Tuning a nanobody against a Marasmiaceae ABM domain

A histidine on one of the target's helices meets the nanobody's framework, while the CDR loops reach neighboring helix and loop residues. The target is an ABM domain-containing protein from Marasmiaceae. All structures and binding effects here are computed, and none is an experimental finding.

Target: MATLPETIKYVKGKFILIATVTAKEGKADELQKHLAAVREVANSSQEPGTLTYRTARGFGEESNKFVVVEEYENPAVLAHHASSAQYLALKESGVAAEISIALFDEFQ

Starting nanobody: EVQLVESGGGLVQPGGSLRLSCTTSTSDFSELLFGWYRQAPGKQRELVASIGPDGSTSYADSMKGRFTISRDNARNTVFLEMNNLTTEDTAVYYCNALEIKEGLDVDKYWGQGTQVTVSS

Co-folded model of the target and the binder:
Amino acid sequence: MATLPETIKYVKGKFILIATVTAKEGKADELQKHLAAVREVANSSQEPGTLTYRTARGFGEESNKFVVVEEYENPAVLAHHASSAQYLALKESGVAAEISIALFDEFQ
Amino acid sequence: EVQLVESGGGLVQPGGSLRLSCTTSTSDFSELLFGWYRQAPGKQRELVASIGPDGSTSYADSMKGRFTISRDNARNTVFLEMNNLTTEDTAVYYCNALEIKEGLDVDKYWGQGTQVTVSS
């Protein structure tokens, strides 16, 4: 279960979210399939305002670890994303052992 | 629990305008996230526009420039101004409030919807 950082209350508009996900033993391939389904809907016209959604998997002995790089126009878009059927299916699957979330304001 | 009441729908000719309103019953209005969704017959409900607590907005590509979402925290009301309407905008429009909880759990609250019909 991911914990949304309390810093969400300081977000005013666009922000970056970095999620790291560790699969339960033997579940990495299933987690990958779920993340791919979430990525597909996140990059579709169903999620206007989800600006970036990229998934990556670790190499070798870290192949049970994944990172998701996300960007949203505002927190309401994140809430919309988190309410999608594909995201809920990922949560209900129980394939993730650990999830960490961090929020960032992109600088130039 | 958040209860939402939409109003302002109706029949309008192509090229016309409507303003939808969504009034809530909660004292937490200023902290809530809102969206307008629509559902045409036989289609999936789709997000039209969203607005955060700070007033930041996002729009579906096909709505940009025609629709404007806004909020009035003093009156606990969210608006959707729709301009240059076409028959393809005919749908039931729903106001939606969202609350992000610990663990990215999202509580969703829906109104009953208001019909918008665009026809000559």

Numbering is sequential along each chain. Each design mutates the parent, the best nanobody so far.

Design 1. Problem: In the nanobody, Ser56 of CDR2 has a backbone hydrogen bond to target Asn74, and Gly103 of CDR3 pairs its backbone with target Ala2. What does S56Y/G103S do? Solution: It is predicted to weaken binding. No reliable pose emerges, and either mutation could be responsible.

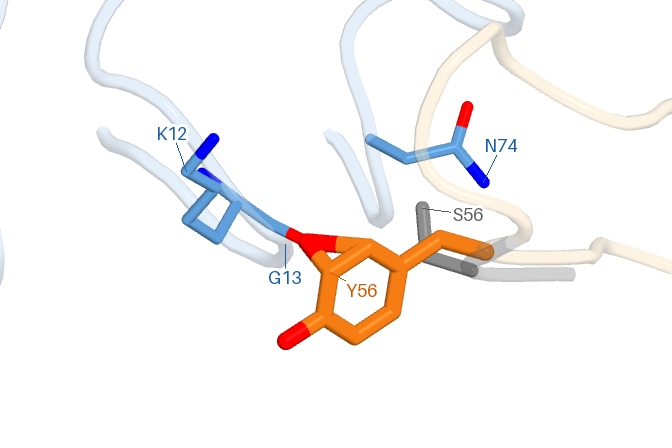
S56Y near target Lys12, Gly13 and Asn74, with the old side chain gray, the new one orange and the target blue. Dashes in these pictures mark polar contacts in a single prediction; a bond that most other predictions lack is treated as absent in the text.

Design 2. Problem: Lys108 in CDR3 rests against target Ser83. How does K108Q, polar but uncharged, compare? Solution: It scores far below the parent, and its placement is uncertain. So modest a contact does not explain the loss.

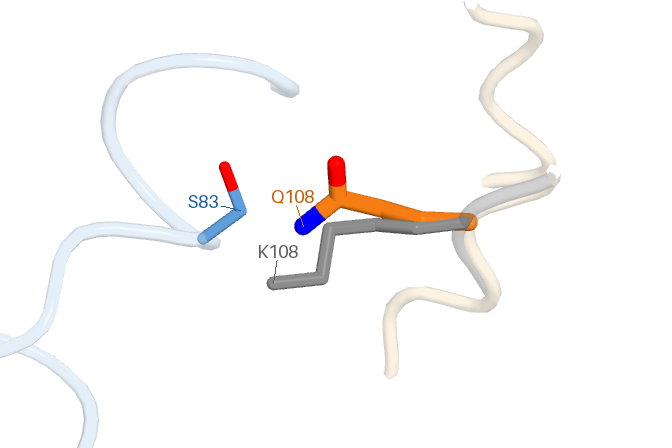
K108Q laid onto the parent's pose, beside target Ser83.

Design 3. Problem: What if K108L offers target Ser83 a hydrophobic neighbor in place of lysine? Solution: This is predicted to destabilize the complex greatly, again leaving no dependable pose. Both replacements remove a positive charge and shorten the side chain, so either property may matter.

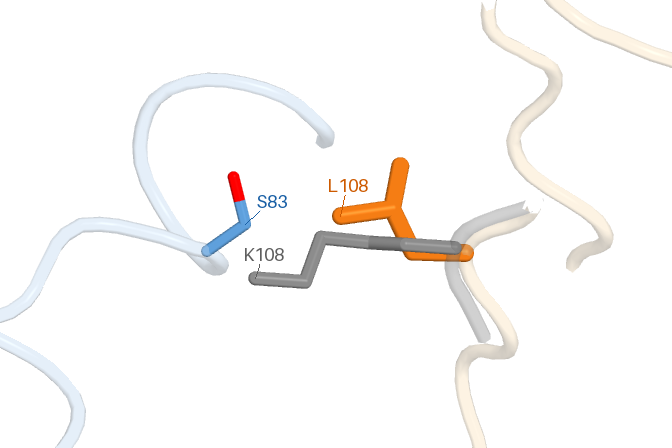
K108L laid onto the parent's pose, beside target Ser83.

Design 4. Problem: Leu104 in CDR3 lies against target Leu4, Leu78 and Ile101. What happens when L104K brings a charge to this hydrophobic patch? Solution: It is predicted to be harmless, though no gain, and the parent stays. Lys104 only grazes target Leu4, and the pose shifts. Nanobody Lys108 leaves target Ser83, while nanobody Ser50 gains a hydrogen bond to target Asn74; such exchanges may balance out.

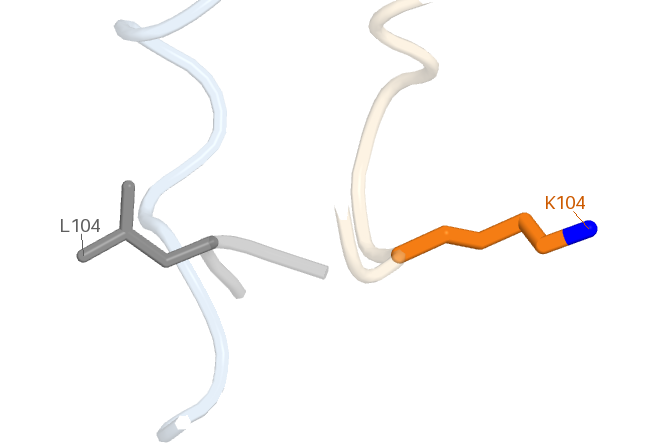
L104K, with the old binder laid onto the new pose and no target residue close enough to draw.

Design 5. Problem: Gly103 bonds backbone to backbone with target Ala2. What follows from G103D? Solution: It is predicted to strengthen binding and becomes the parent. Asp103 trades that bond for a backbone hydrogen bond to target Lys91, and nanobody Glu102 pairs its backbone with target Leu4. Replacing flexible glycine may settle the loop along the target's N-terminal stretch.

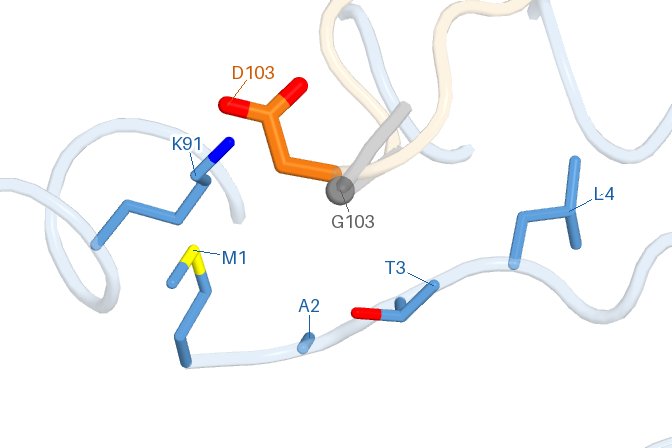
G103D among target Met1, Ala2, Thr3, Leu4 and Lys91.

Design 6. Problem: Leu33 in CDR1 covers target Pro75 and Ala76, and Val106 in CDR3 touches target Ala79 and Ala82. How does L33I/V106A fare? Solution: It scores far below the parent. Ile33 keeps only Ala76, Ala106 has no lasting contact, and nanobody Asp54 leaves target Lys12 and Gly13. Thinner hydrophobic cover of the helix is a plausible cause, though the mutations cannot be judged separately.

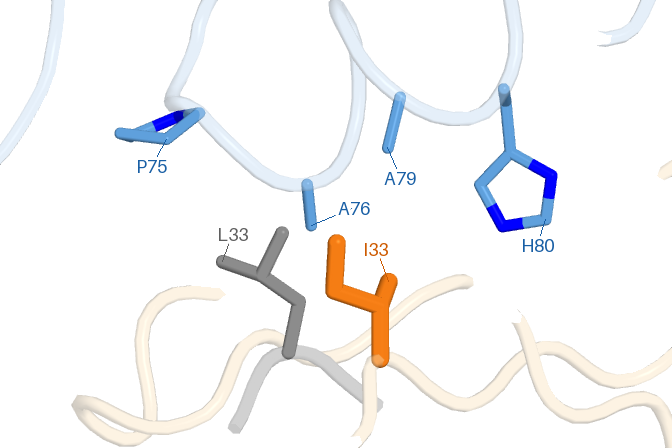
L33I beside target Pro75, Ala76, Ala79 and His80.

Design 7. Problem: Tyr59 in CDR2 brushes target Pro48 and Glu73, while Leu104 sits on target Leu4, Leu78 and Ile101. What is the effect of Y59P/L104Y? Solution: It is predicted to be very harmful, with no trustworthy pose. Proline could disturb the nanobody's strand, or tyrosine could crowd the patch.

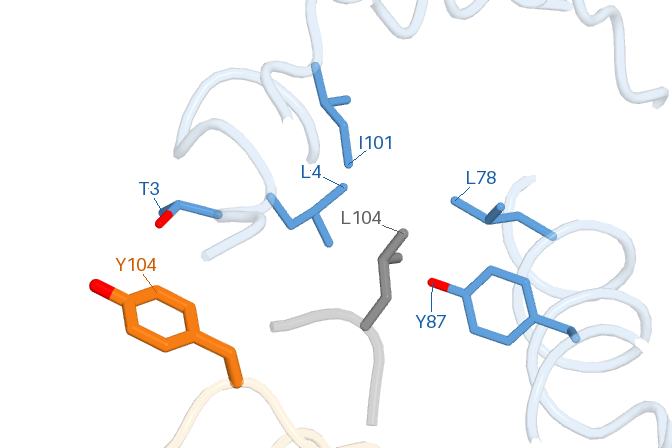
L104Y laid onto the parent's pose, near target Thr3, Leu4, Leu78, Tyr87 and Ile101.

Design 8. Problem: Ser58 in CDR2 touches and hydrogen-bonds to target Glu73, and Glu102 in CDR3 pairs with the backbone of target Leu4. Where does S58Y/E102R land? Solution: It scores far below the parent and cannot be placed with confidence. Added bulk at 58, reversed charge at 102, or both may be responsible.

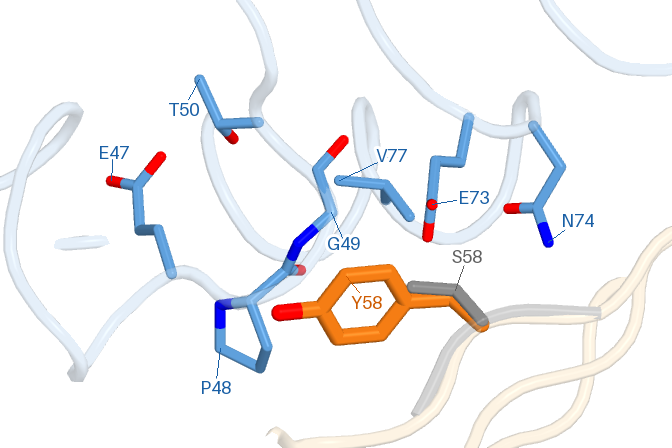
S58Y laid onto the parent's pose, near target Glu47, Pro48, Gly49, Thr50, Glu73, Asn74 and Val77.

Design 9. Problem: Ile100 in CDR3 nestles against target Leu4, Leu78 and Ala79. What does I100K change? Solution: It scores about level with the parent, which is retained. Lys100 makes no persistent contact, but nanobody Ser50 and Ser56 now lean on target His80 and Asn74, respectively. These may offset this loss and others at target Pro75, Lys12 and Gly13.

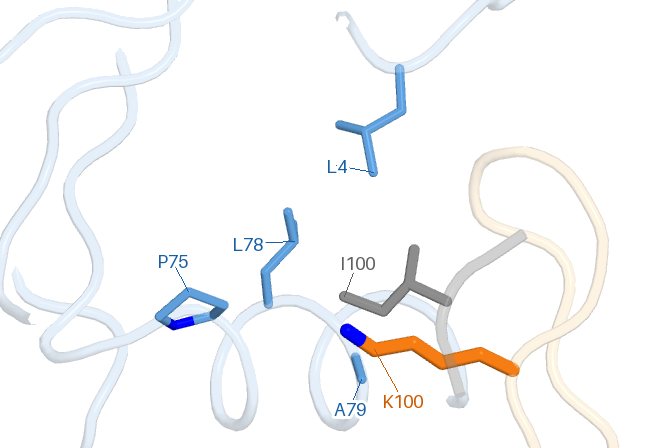
I100K near target Leu4, Pro75, Leu78 and Ala79.

Design 10. Problem: Ser58 hydrogen-bonds to target Glu73. What comes of S58T, which keeps the hydroxyl and adds a methyl group? Solution: It is predicted to weaken binding. Thr58 keeps that bond, adds one to target Asn74, and touches target Pro48 and Val77. The extra contacts do not explain the decline, though a branched side chain may be cramped here.

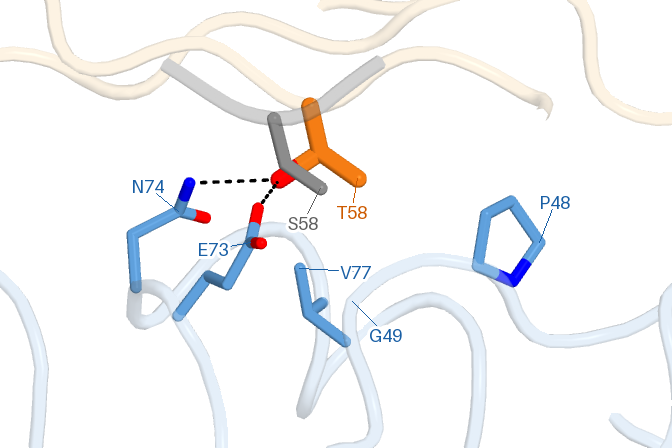
S58T among target Pro48, Gly49, Glu73, Asn74 and Val77.

Design 11. Problem: In CDR2, Ile51 skims target Asn74 and Ala76, and Thr57 skims target Glu73 and Asn74. How does I51W/T57I compare? Solution: It is predicted to destabilize the complex severely, and no credible pose is found. Position 51 usually faces a nanobody's core, so tryptophan might distort CDR2, but neither mutation is tested alone.

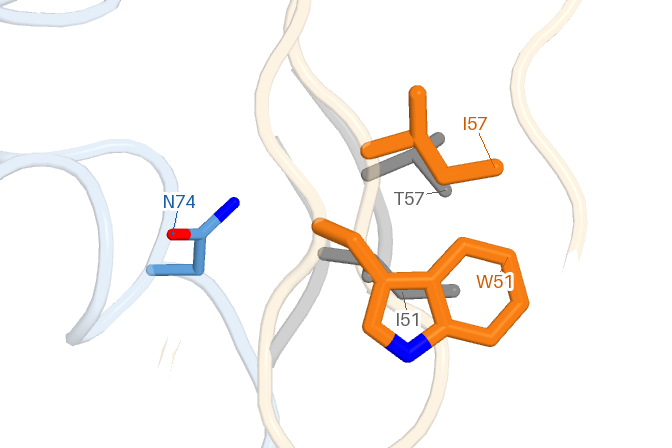
I51W/T57I near target Asn74.

Design 12. Problem: With Ser58 still bonded to target Glu73 in the parent, what does S58Y do by itself? Solution: It scores below the parent. The pose shifts, and Tyr58 lies against target Ala76 and His80, hydrogen-bonding to the histidine, which nanobody Tyr37 loses. The ring seems too large for serine's place. The steeper fall in design 8 suggests that E102R adds a cost there.

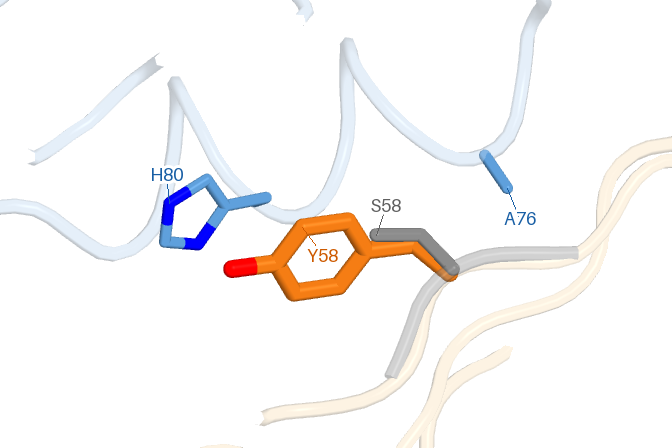
S58Y near target Ala76 and His80, with the old binder laid onto the new pose.

Design 13. Problem: Asp105 in CDR3 forms a salt bridge with target Lys91. What is the result of D105G? Solution: It is predicted to be harmless, without displacing the parent. Gly105 scarcely reaches Lys91, and nanobody Leu104 slips off target Leu78. The bridge apparently contributes little, as is common when water competes for the charges.

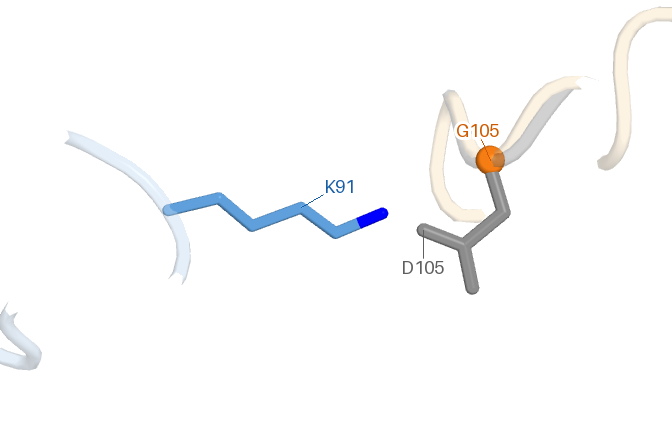
D105G beside target Lys91.

Design 14. Problem: Leu33 covers target Pro75 and Ala76. How does L33P bear on the interface? Solution: It is predicted to strengthen binding greatly and becomes the parent. Pro33 keeps both contacts. Nanobody Glu31 forms a salt bridge with target Lys12, nanobody Pro53 touches that lysine, and nanobody Ser50 bonds to target Asn74. Hydrogen bonds to target Gly13, Glu73 and Lys91 from nanobody Asp54, Ser58 and Asp103, respectively, disappear. The compact, rigid ring may let CDR1 and CDR2 seat better.

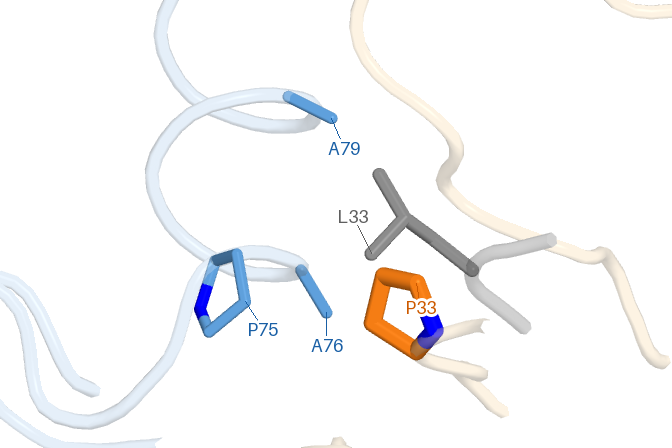
L33P beside target Pro75, Ala76 and Ala79.

Design 15. Problem: Ser50 in CDR2 now hydrogen-bonds to target Asn74. What does S50W bring? Solution: It is predicted to be very harmful, leaving the pose unresolved. Tryptophan removes the hydroxyl and probably cannot fit against the helix.

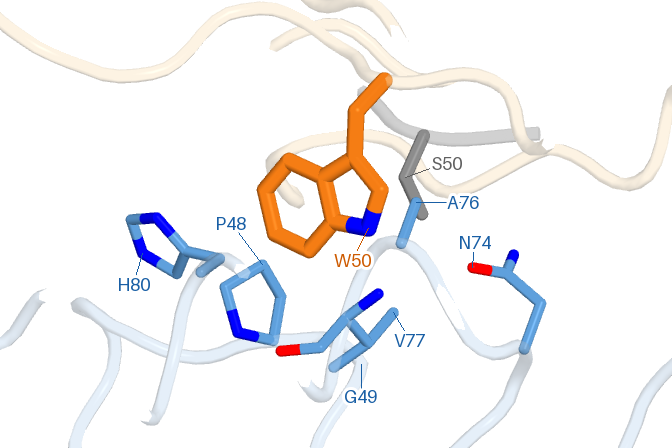
S50W near target Pro48, Gly49, Asn74, Ala76, Val77 and His80.

Design 16. Problem: Ser56 bonds to the backbone of target Glu73 and, through its own backbone, to target Asn74, while Ser58 simply touches Glu73. How does S56N/S58A do? Solution: It scores above the parent and replaces it. Asn56 keeps those bonds and adds one to the Glu73 side chain, and Ala58 preserves its contact. The amide's reach may help, as may shedding an idle hydroxyl, but the credit belongs to the pair.

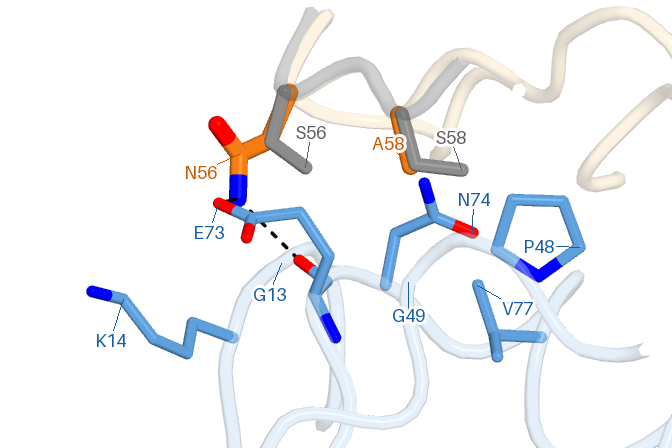
S56N/S58A near target Gly13, Lys14, Pro48, Gly49, Glu73, Asn74 and Val77.

Design 17. Problem: Ala58 rests on target Glu73. What does the longer, polar side chain of A58Q do? Solution: It scores far below the parent. Gln58 bonds to the backbone of target Pro48 and touches target Pro48, Gly49, Glu73 and Val77. As with threonine and tyrosine, exceeding serine's size appears costly, whatever contacts it brings.

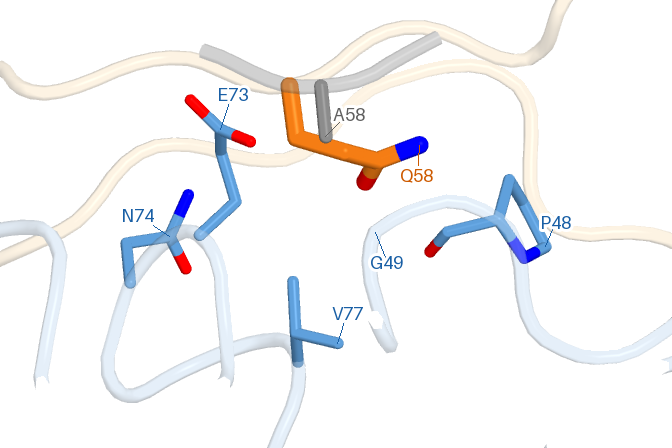
A58Q among target Pro48, Gly49, Glu73, Asn74 and Val77.

The best overall is design 16, carrying L33P/S56N/S58A/G103D. It scores far above the starting nanobody, with a confidently predicted interface.

Final nanobody: EVQLVESGGGLVQPGGSLRLSCTTSTSDFSELPFGWYRQAPGKQRELVASIGPDGNTAYADSMKGRFTISRDNARNTVFLEMNNLTTEDTAVYYCNALEIKEDLDVDKYWGQGTQVTVSS

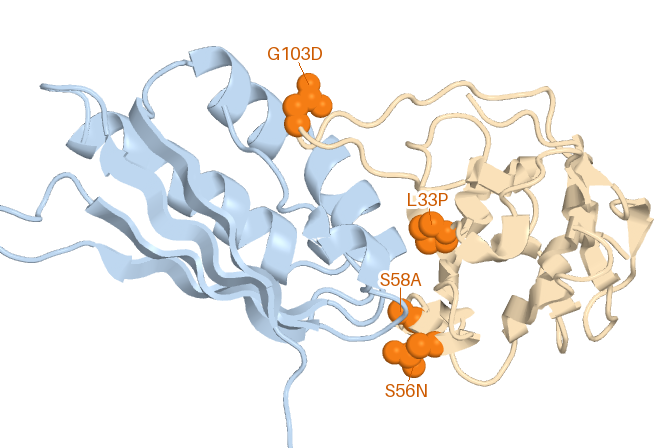
The final complex, with the target pale blue, the nanobody pale orange and side chains that differ from the start as orange spheres.

The predictions favor compact hydrophobic cover of the target's helix: nanobody Pro33 on Pro75 and Ala76, with Leu98, Ile100 and Val106 around Ala79. Framework Tyr37 and Leu47 hold target His80. At target Glu73 and Asn74, they favor small polar partners in nanobody Ser50 and Asn56, with alanine or serine at 58. In CDR3, they favor aspartate over glycine at 103, Glu102 paired with the backbone of target Leu4, and Lys108 beside target Ser83. Nanobody positions 100, 104 and 105 each tolerate the single replacement tried, without gain.

The predictions argue against tryptophan at nanobody position 50, side chains larger than serine at 58, and glutamine or leucine at 108. On this target, a close fit appears to matter more than added contacts.